Biochemist: The target is a DUF6415 family natural product biosynthesis protein from Streptomyces: MATTEQHHRPTATDIARDVQLAESLARWPGDQRAQACRERLRDYIQLLADPAETQVRLMPTSRARDVAEQSIRHARRLLADGRHGDPGACLALLAGAVRHLMQYAGMPR

The starting antibody Fv, numbered sequentially along each chain (H: for heavy, L: for light, with target residues unprefixed), is: VH: QVQLVQSGAEVKKPGASVKVSCKGSGYTFTDYFLHWVRQAPGQRLEWIGEILPGEDFTKYNQKFKGRVTLTVDISASTAYMELSSLRSEDTAVYYCARGGWLNPGRAFDIWGQGTLVTVSS VL: DVVMTQSPLSLPVTPGEPASISCRSSQSLSRSGFGNYLNWYLQKPGQSPQLLIYGISNRASGVPDRFSGSGSGTDFTLKISRVEAEDVGVYYCMQSGYKVITFGQGTKVEIK

Structure prediction before any mutation:
């Protein structure tokens, strides 16, 4: 999210709720909420990628760190890639990416 | 402790309606999807639909669309499933279940105790 | 709808022995962005289902490590390394990656 609305910033709860909504919308891509939800997920990737990377850099060298770095790169690629393939799969990919970034940034479970 | 507590057993005649309640406690009710699932005697579990409390978002298994309505009362942390035009094949145990937050696979991590609905002539 | 097919449907086991339950989906659950949408539940006699394994291989809280899940694509397996008496019940797989969420037929595990 490049610019926050009047409420300013989404909470961890807001983001987690939208991840769940997106995973359901991935099964229902014809729902008119799908486009707006997709855009919010893209904003969340933008918001979370740098904090997630910062936390991952603090990890000791390990396979877990390598996997996390790869996941962050994948999330950034999703932003660059635009709209491709099955609309439901696109929402599912974005939702999964946001979920991983939340975990790496240390957000509540 | 996180709980889903359902209303008691119901006996109905064909053509009637039933409304089963599911009260959530020990968690923030609006943060999680609720699902409804039924199990007829000797049959597999069957998904009925889902609702996200606090959003205008409800989806149904098309098998039940037109006969089932899912609603919530947020102030009471309670979800409802109403099934109309009951038939004998609707005899089943009806469960509510909470969709897990942040787990892969969107598993149902908490289940209600079940509500037996018997439809008999 | 995605059809989930379990095998075997009845599984008598000797305590201390391993058990293995197969679940096959009629559509791939590895579709782009849907790779982890396979879950396992145990319904003990007279109880509600309880979550056992989520996302193919992750044990739910409180589930003993004798339970493990694996698989990909259309083929998934639940294993119990040493069956105990408390493991009796009906095991269900569930997919949550397609429009209508669907369950397998169930595998009844009982002590012989």
């Amino acid at each position: 999210m490049a610019t926050t609305e009047q409420h300013h910033r989404p909470t961890a709860t807001d983001i987690a709720r939208d991840v769940q909504l997106a995973e359901s919308l991935a099964r229902w891509p014809g729902d008119q909420r799908a486009q707006a939800c997709r855009e919010r997920l893209r904003d969340y990737i933008q918001l979370l990628a740098d904090p997630a990377e910062t936390q991952v850099r603090l990890m000791p060298t390990s396979r877990a760190r390598d996997v996390a770095e790869q996941s962050i790169r994948h999330a950034r690629r999703l932003l660059a890639d635009g709209r491709h393939g099955d609309p439901g799969a696109c929402l599912a990919l974005l939702a999964g990416a946001v979920r991983h970034l939340m975990q790496y940034a240390g957000m509540p479970r | 402790q996180v709980q889903l507590v359902q209303s008691g057993a119901e006996v109905k005649k064909p053509g009637a309606s039933v409304k089963v309640s599911c009260k959530g406690s020990g968690y923030t009710f609006t943060d999680y999807f609720l699902h409804w699932v039924r199990q007829a005697p000797g049959q597999r579990l069957e998904w009925i639909g889902e609702i996200l409390p606090g959003e205008d978002f409800t989806k149904y298994n098309q098998k039940f669309k037109g006969r089932v309505t899912l609603t919530v009362d947020i102030s009471a942390s309670t979800a409802y499933m109403e099934l109309s035009s009951l038939r004998s094949e609707d005899t089943a145990v009806y469960y509510c279940a909470r969709g897990g937050w942040l787990n892969p696979g969107r598993a149902f991590d908490i289940w209600g105790q079940g509500t037996l609905v018997t439809v008999s002539s | 709808d995605v059809v989930m097919t379990q095998s075997p449907l009845s599984l008598p086991v000797t305590p201390g022995e391993p058990a293995s339950i197969s679940c096959r989906s009629s559509q791939s659950l590895s579709r782009s962005g849907f790779g982890n949408y396979l879950n396992w539940y145990l319904q003990k006699p007279g109880q509600s289902p309880q979550l056992l394994i989520y996302g193919i291989s992750n044990r739910a809280s409180g589930v003993p490590d004798r339970f493990s899940g694996s698989g990909s694509g259309t083929d998934f397996t639940l294993k119990i390394s040493r069956v105990e008496a408390e493991d009796v019940g009906v095991y269900y797989c569930m997919q949550s990656g397609y429009k209508v969420i669907t369950f397998g037929q169930g595998t009844k595990v009982e002590i012989k």

Structural biologist: All structures and outcomes here come from computation, not experiment.

Biochemist: The first design is H:E50P + L:R31Y. In CDR-H2, H:Glu50 hydrogen-bonds to Ser24 and Trp28 and forms a salt bridge with Arg27, while L:Arg31 in CDR-L1 grazes Gly88 and Ala89. Would this outcompete our reference, the starting antibody?

Structural biologist: No, plausibly it would lose badly. No reliable pose emerges. Proline cannot make glutamate's polar bonds, but this pair alone cannot show which mutation matters.

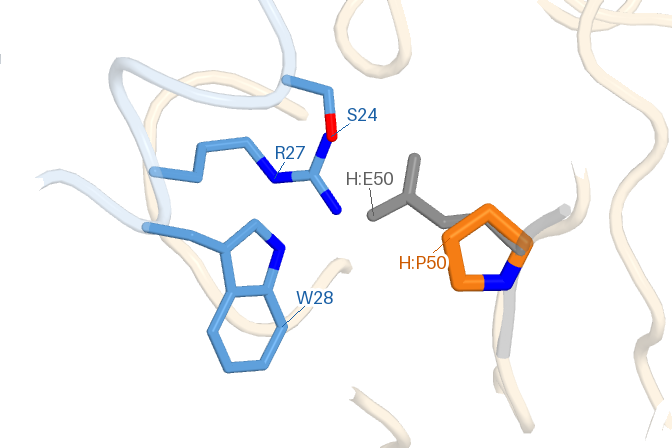
H:E50P overlaid on the reference pose, with the old side chain gray, the new one orange, and target Ser24, Arg27 and Trp28 blue. Throughout, dashed lines are the polar contacts of just the one model drawn; only those that persist from model to model count as bonds in the text.

Biochemist: In CDR-H2, the backbone of H:Pro53 hydrogen-bonds to Arg17, and H:Glu55 lies against that arginine in a salt bridge. If built, would H:P53E + H:E55W beat the reference?

Structural biologist: Probably not; it would fall far short, with no dependable placement. Losing proline's rigidity, the charge pair, or both could be responsible.

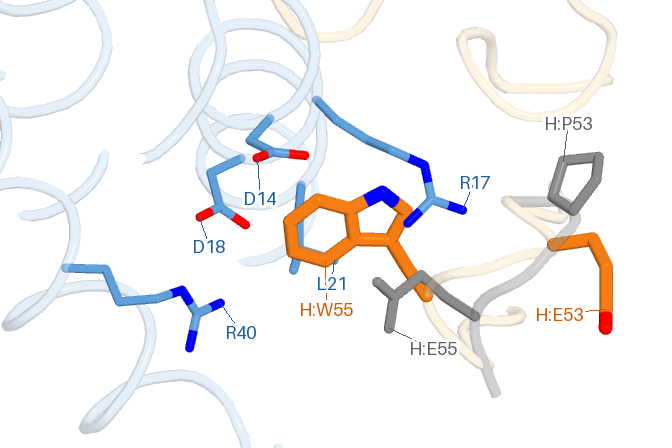
H:P53E + H:E55W overlaid on the reference pose, near Asp14, Arg17 and Asp18.

Biochemist: Between those positions, H:Gly54 just brushes Arg17. Can H:G54Y out-bind the reference?

Structural biologist: No, it is predicted to fall well behind, and its pose is uncertain. The turn may need glycine's flexibility or lack room for a ring.

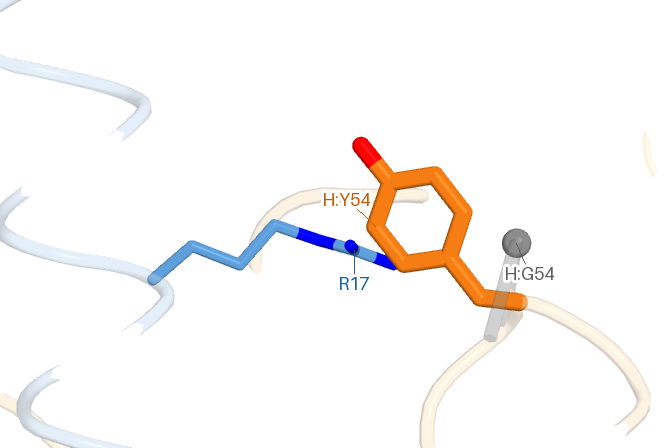
H:G54Y overlaid on the reference pose, beside Arg17.

Biochemist: Is L:R31Y alone, replacing the arginine that skims Gly88 and Ala89, an upgrade for binding?

Structural biologist: No, it is a large predicted downgrade, again without a trustworthy pose. Such slight contacts don't explain it, but this mutation could by itself account for the first design's result.

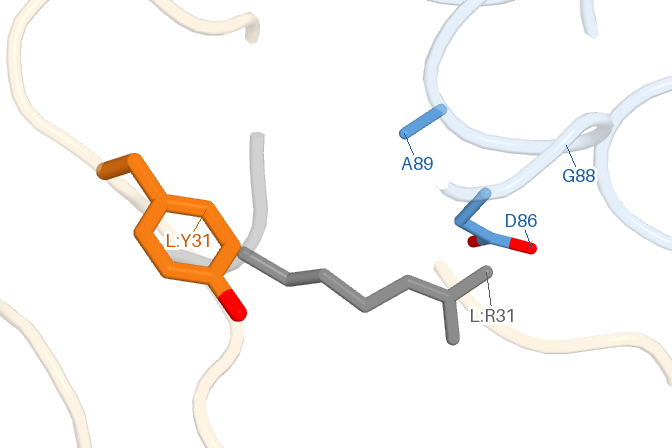
L:R31Y overlaid on the reference pose, near Asp86, Gly88 and Ala89.

Biochemist: In CDR-H3, H:Arg106 hydrogen-bonds to the backbone of Glu23 and rests against both Glu23 and Arg27. Do you think H:R106N pushes affinity up or down?

Structural biologist: Up, and sharply, in the prediction, so this becomes the reference. H:Asn106 only grazes Gln20, Glu23 and Ser24. Backbone hydrogen bonds appear from H:Leu102 to Arg99 and from H:Gly105 to Glu23, although Arg17 loses its bonds to H:Thr30 and H:Pro53 and its packing with H:Glu55. Removing a positive charge beside Arg27 probably relieves repulsion and lets the loop settle.

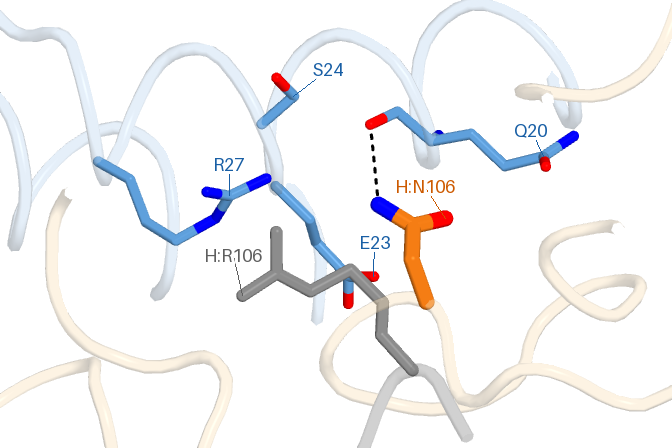
H:R106N with Gln20, Glu23, Ser24 and Arg27.

Biochemist: L:Gly97 in CDR-L3 makes glancing contact with Arg27. Would L:G97Y outcompete the new reference?

Structural biologist: No, plausibly it would lose heavily. The antibody shifts, with L:Tyr97 lying against Ser62 and Ala64 and bonding to Ala64 backbone to backbone. Heavy-chain contacts with Ala16, Leu21 and Arg109 are lost, suggesting that the ring doesn't fit the original arrangement.

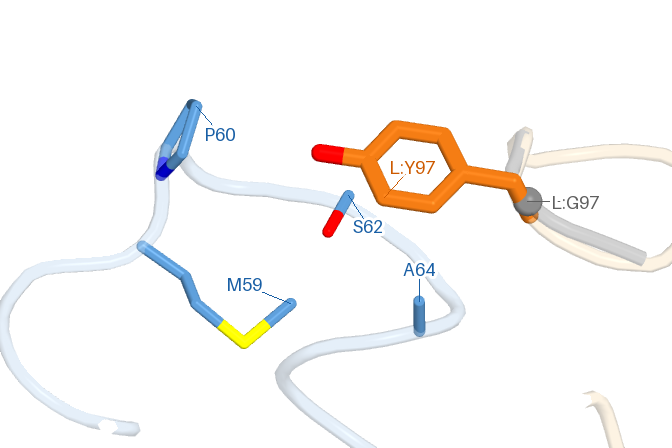
L:G97Y near Ser62 and Ala64, with the reference overlaid on the new pose.

Biochemist: H:Tyr32 in CDR-H1 touches and hydrogen-bonds to Arg109, while H:Trp101 in CDR-H3 sits against Thr13, Ala16 and Arg109. Assuming H:Y32H + H:W101P were built, would it beat the reference?

Structural biologist: Most likely, yes, and both mutations carry forward. H:His32 brushes Gln20, and H:Pro101 brushes Ala16 and Gln20. Arg17 regains its bond to the H:Thr30 backbone and its packing with H:Glu55. Smaller residues may seat the antibody better, or proline may steady the loop, but neither mutation can be credited alone.

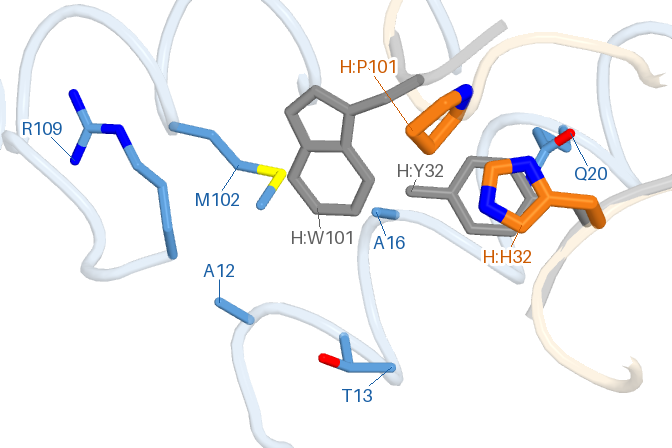
H:Y32H + H:W101P with Thr13, Ala16, Gln20 and Arg109.

Biochemist: H:Glu50 still holds Ser24, Arg27 and Trp28, and H:Gly100 in CDR-H3 scarcely reaches Gln20. Does H:E50L + H:G100Q give the target a stronger partner?

Structural biologist: No, a much weaker one is predicted, with no convincing pose. Leucine cannot supply those polar bonds, and glutamine might crowd CDR-H3; either could contribute.

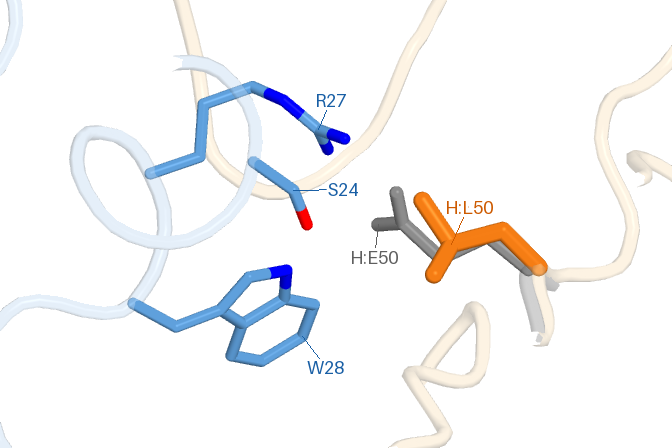
H:E50L overlaid on the reference pose, with Ser24, Arg27 and Trp28.

Biochemist: H:E50Q + H:L52I changes that same glutamate and its CDR-H2 neighbor H:Leu52, which leans on Leu21. Can it out-bind the reference?

Structural biologist: No, it is expected to fall far short, and cannot be placed reliably. Glutamine can hydrogen-bond but lacks the charge, while isoleucine branches closer to the backbone. Either modest change might upset the fit.

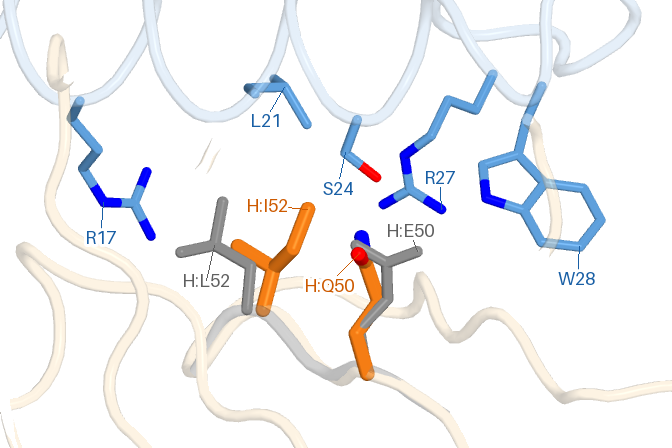
H:E50Q + H:L52I overlaid on the reference pose, with Leu21, Ser24, Arg27 and Trp28.

Biochemist: Back in CDR-H3, H:Asn106 has only light contact with Gln20, Glu23 and Ser24. Is H:N106H an upgrade?

Structural biologist: Yes, it is a predicted upgrade and becomes the reference. H:His106 nestles against all three and hydrogen-bonds to the Gln20 backbone. Its mostly neutral ring seems to fill space that asparagine leaves open, without arginine's repulsion of Arg27.

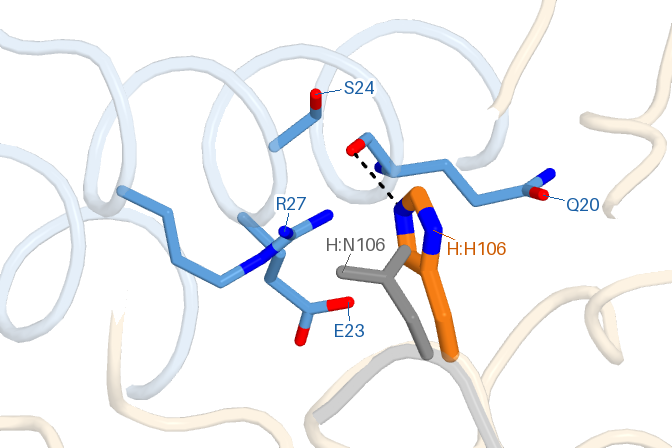
H:N106H with Gln20, Glu23, Ser24 and Arg27.

Biochemist: What about H:E50L alone, replacing the glutamate bonded to Ser24, Arg27 and Trp28? Does affinity go up or down?

Structural biologist: Far down, as modelled, and the pose is unresolved. This isolates the position and suggests that a hydrophobic side chain of similar size cannot replace the polar network.

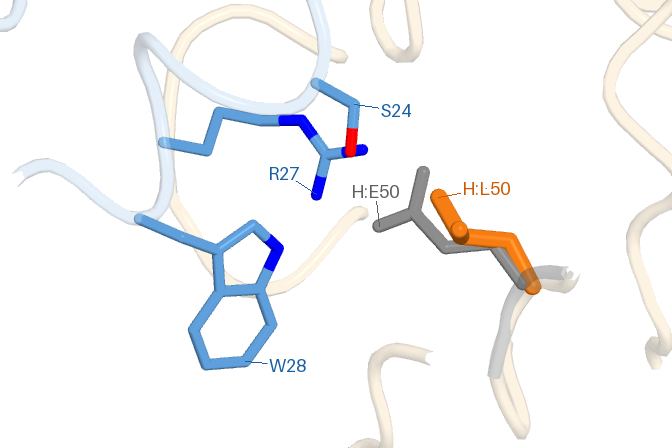
H:E50L alone overlaid on the reference pose, with Ser24, Arg27 and Trp28.

Biochemist: H:Asn103 in CDR-H3 skims Glu23 and Arg99. Would H:N103E outcompete the reference?

Structural biologist: Plausibly not; they look evenly matched, so asparagine stays. H:Glu103 makes the same faint contacts, apparently too loose for its charge to matter.

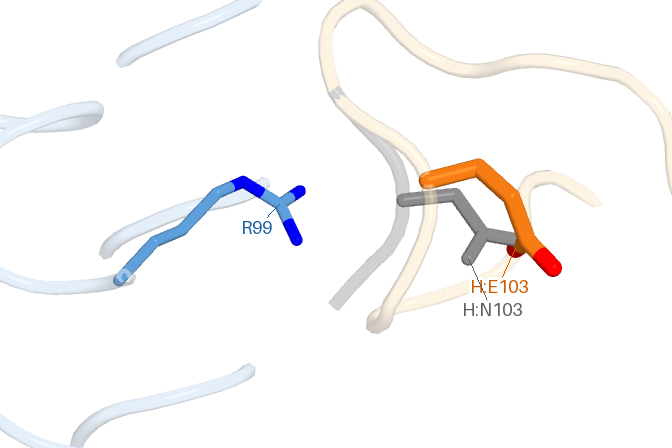
H:N103E beside Arg99.

Biochemist: If H:N103Q were built, replacing that same loosely engaged asparagine, would it beat the reference?

Structural biologist: Probably not; they'd be even, and the reference stands. H:Gln103 also just grazes Glu23 and Arg99, so this side chain seems to contribute little.

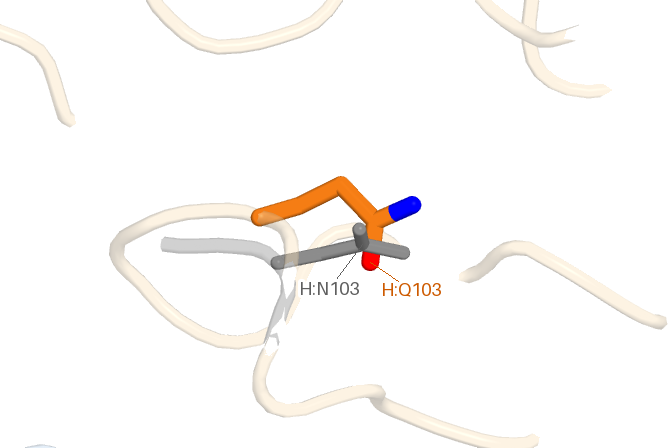
H:N103Q, with no target residue near enough to draw.

Biochemist: In CDR-H3, the H:Gly105 backbone bonds to Glu23. In CDR-L1, L:Phe34 covers Ala26, Gly88, Ala89 and Ala92. Does H:G105F + L:F34T make a stronger partner?

Structural biologist: No, a far weaker one by prediction. H:Phe105 keeps the backbone bond, while L:Thr34 meets Ala89, Ala92 and Leu93 but gives up Ala26 and Gly88. L:Arg31 gains a salt bridge with Asp86, yet H:His106 loses its hold on Gln20, and L:Tyr37 its packing against Glu23. Threonine may cover the nonpolar patch poorly, or the new phenylalanine may displace CDR-H3.

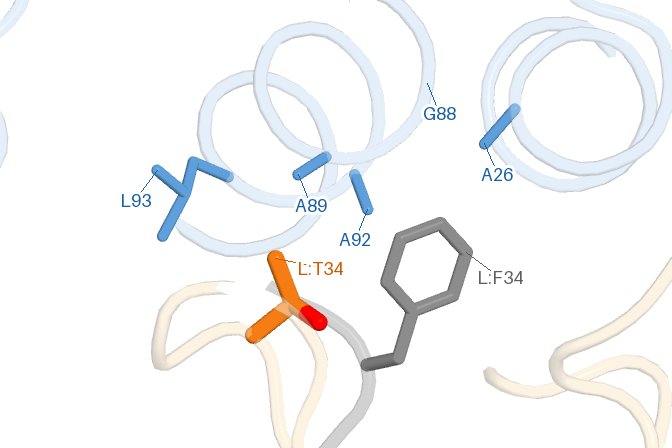
L:F34T with Ala26, Gly88, Ala89, Ala92 and Leu93.

Biochemist: H:Phe33 in CDR-H1 presses against Gln20, Leu21 and Ser24, and its backbone bonds to Gln20. Is H:F33S an upgrade?

Structural biologist: No, it is a steep predicted downgrade. H:Ser33 retains only the backbone bond, and the antibody moves. H:Asp31 stops packing against Thr13, and H:Gly105 and H:His106 lose their hydrogen bonds. The ring probably braces the antibody against this helix.

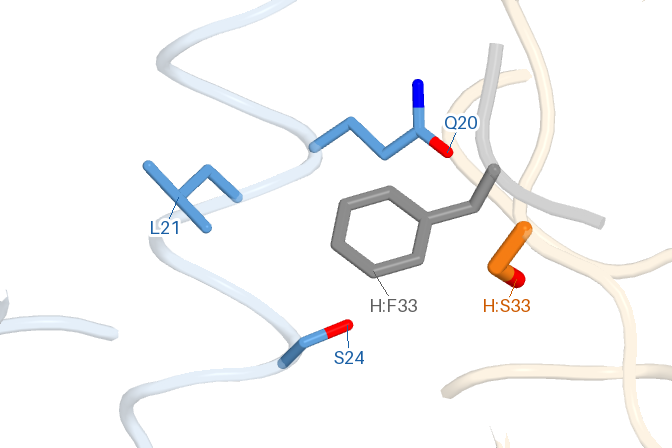
H:F33S with Gln20, Leu21 and Ser24.

Biochemist: Which design comes out best overall?

Structural biologist: The one carrying H:Y32H + H:W101P + H:R106H, which is predicted to bind far better than the start: VH: QVQLVQSGAEVKKPGASVKVSCKGSGYTFTDHFLHWVRQAPGQRLEWIGEILPGEDFTKYNQKFKGRVTLTVDISASTAYMELSSLRSEDTAVYYCARGGPLNPGHAFDIWGQGTLVTVSS VL: DVVMTQSPLSLPVTPGEPASISCRSSQSLSRSGFGNYLNWYLQKPGQSPQLLIYGISNRASGVPDRFSGSGSGTDFTLKISRVEAEDVGVYYCMQSGYKVITFGQGTKVEIK

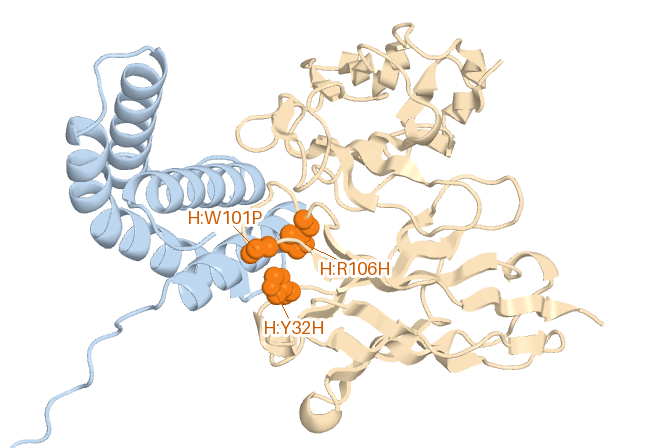
The final complex, with the target pale blue, the binder pale orange, and side chains that differ from the start as orange spheres.

Biochemist: So what does this target want from a binder?

Structural biologist: The predictions favor a close fit along Gln20 to Trp28. That means an acidic H:Glu50 for Ser24, Arg27 and Trp28, an aromatic H:Phe33 against the helix, and a space-filling, mostly neutral H:His106. H:Leu52 and H:Phe57 add nonpolar packing around Leu21, as L:Phe34 does around Ala89, though none is varied alone. H:His32 and H:Pro101 are favored as a pair, while H:Asn103 tolerates glutamate or glutamine.

They argue against arginine at H:106 beside Arg27, removing the polar bonds of H:Glu50, shrinking H:Phe33 to serine, and putting tyrosine in place of H:Gly54, L:Gly97 or L:Arg31, however little those three appear to touch the target.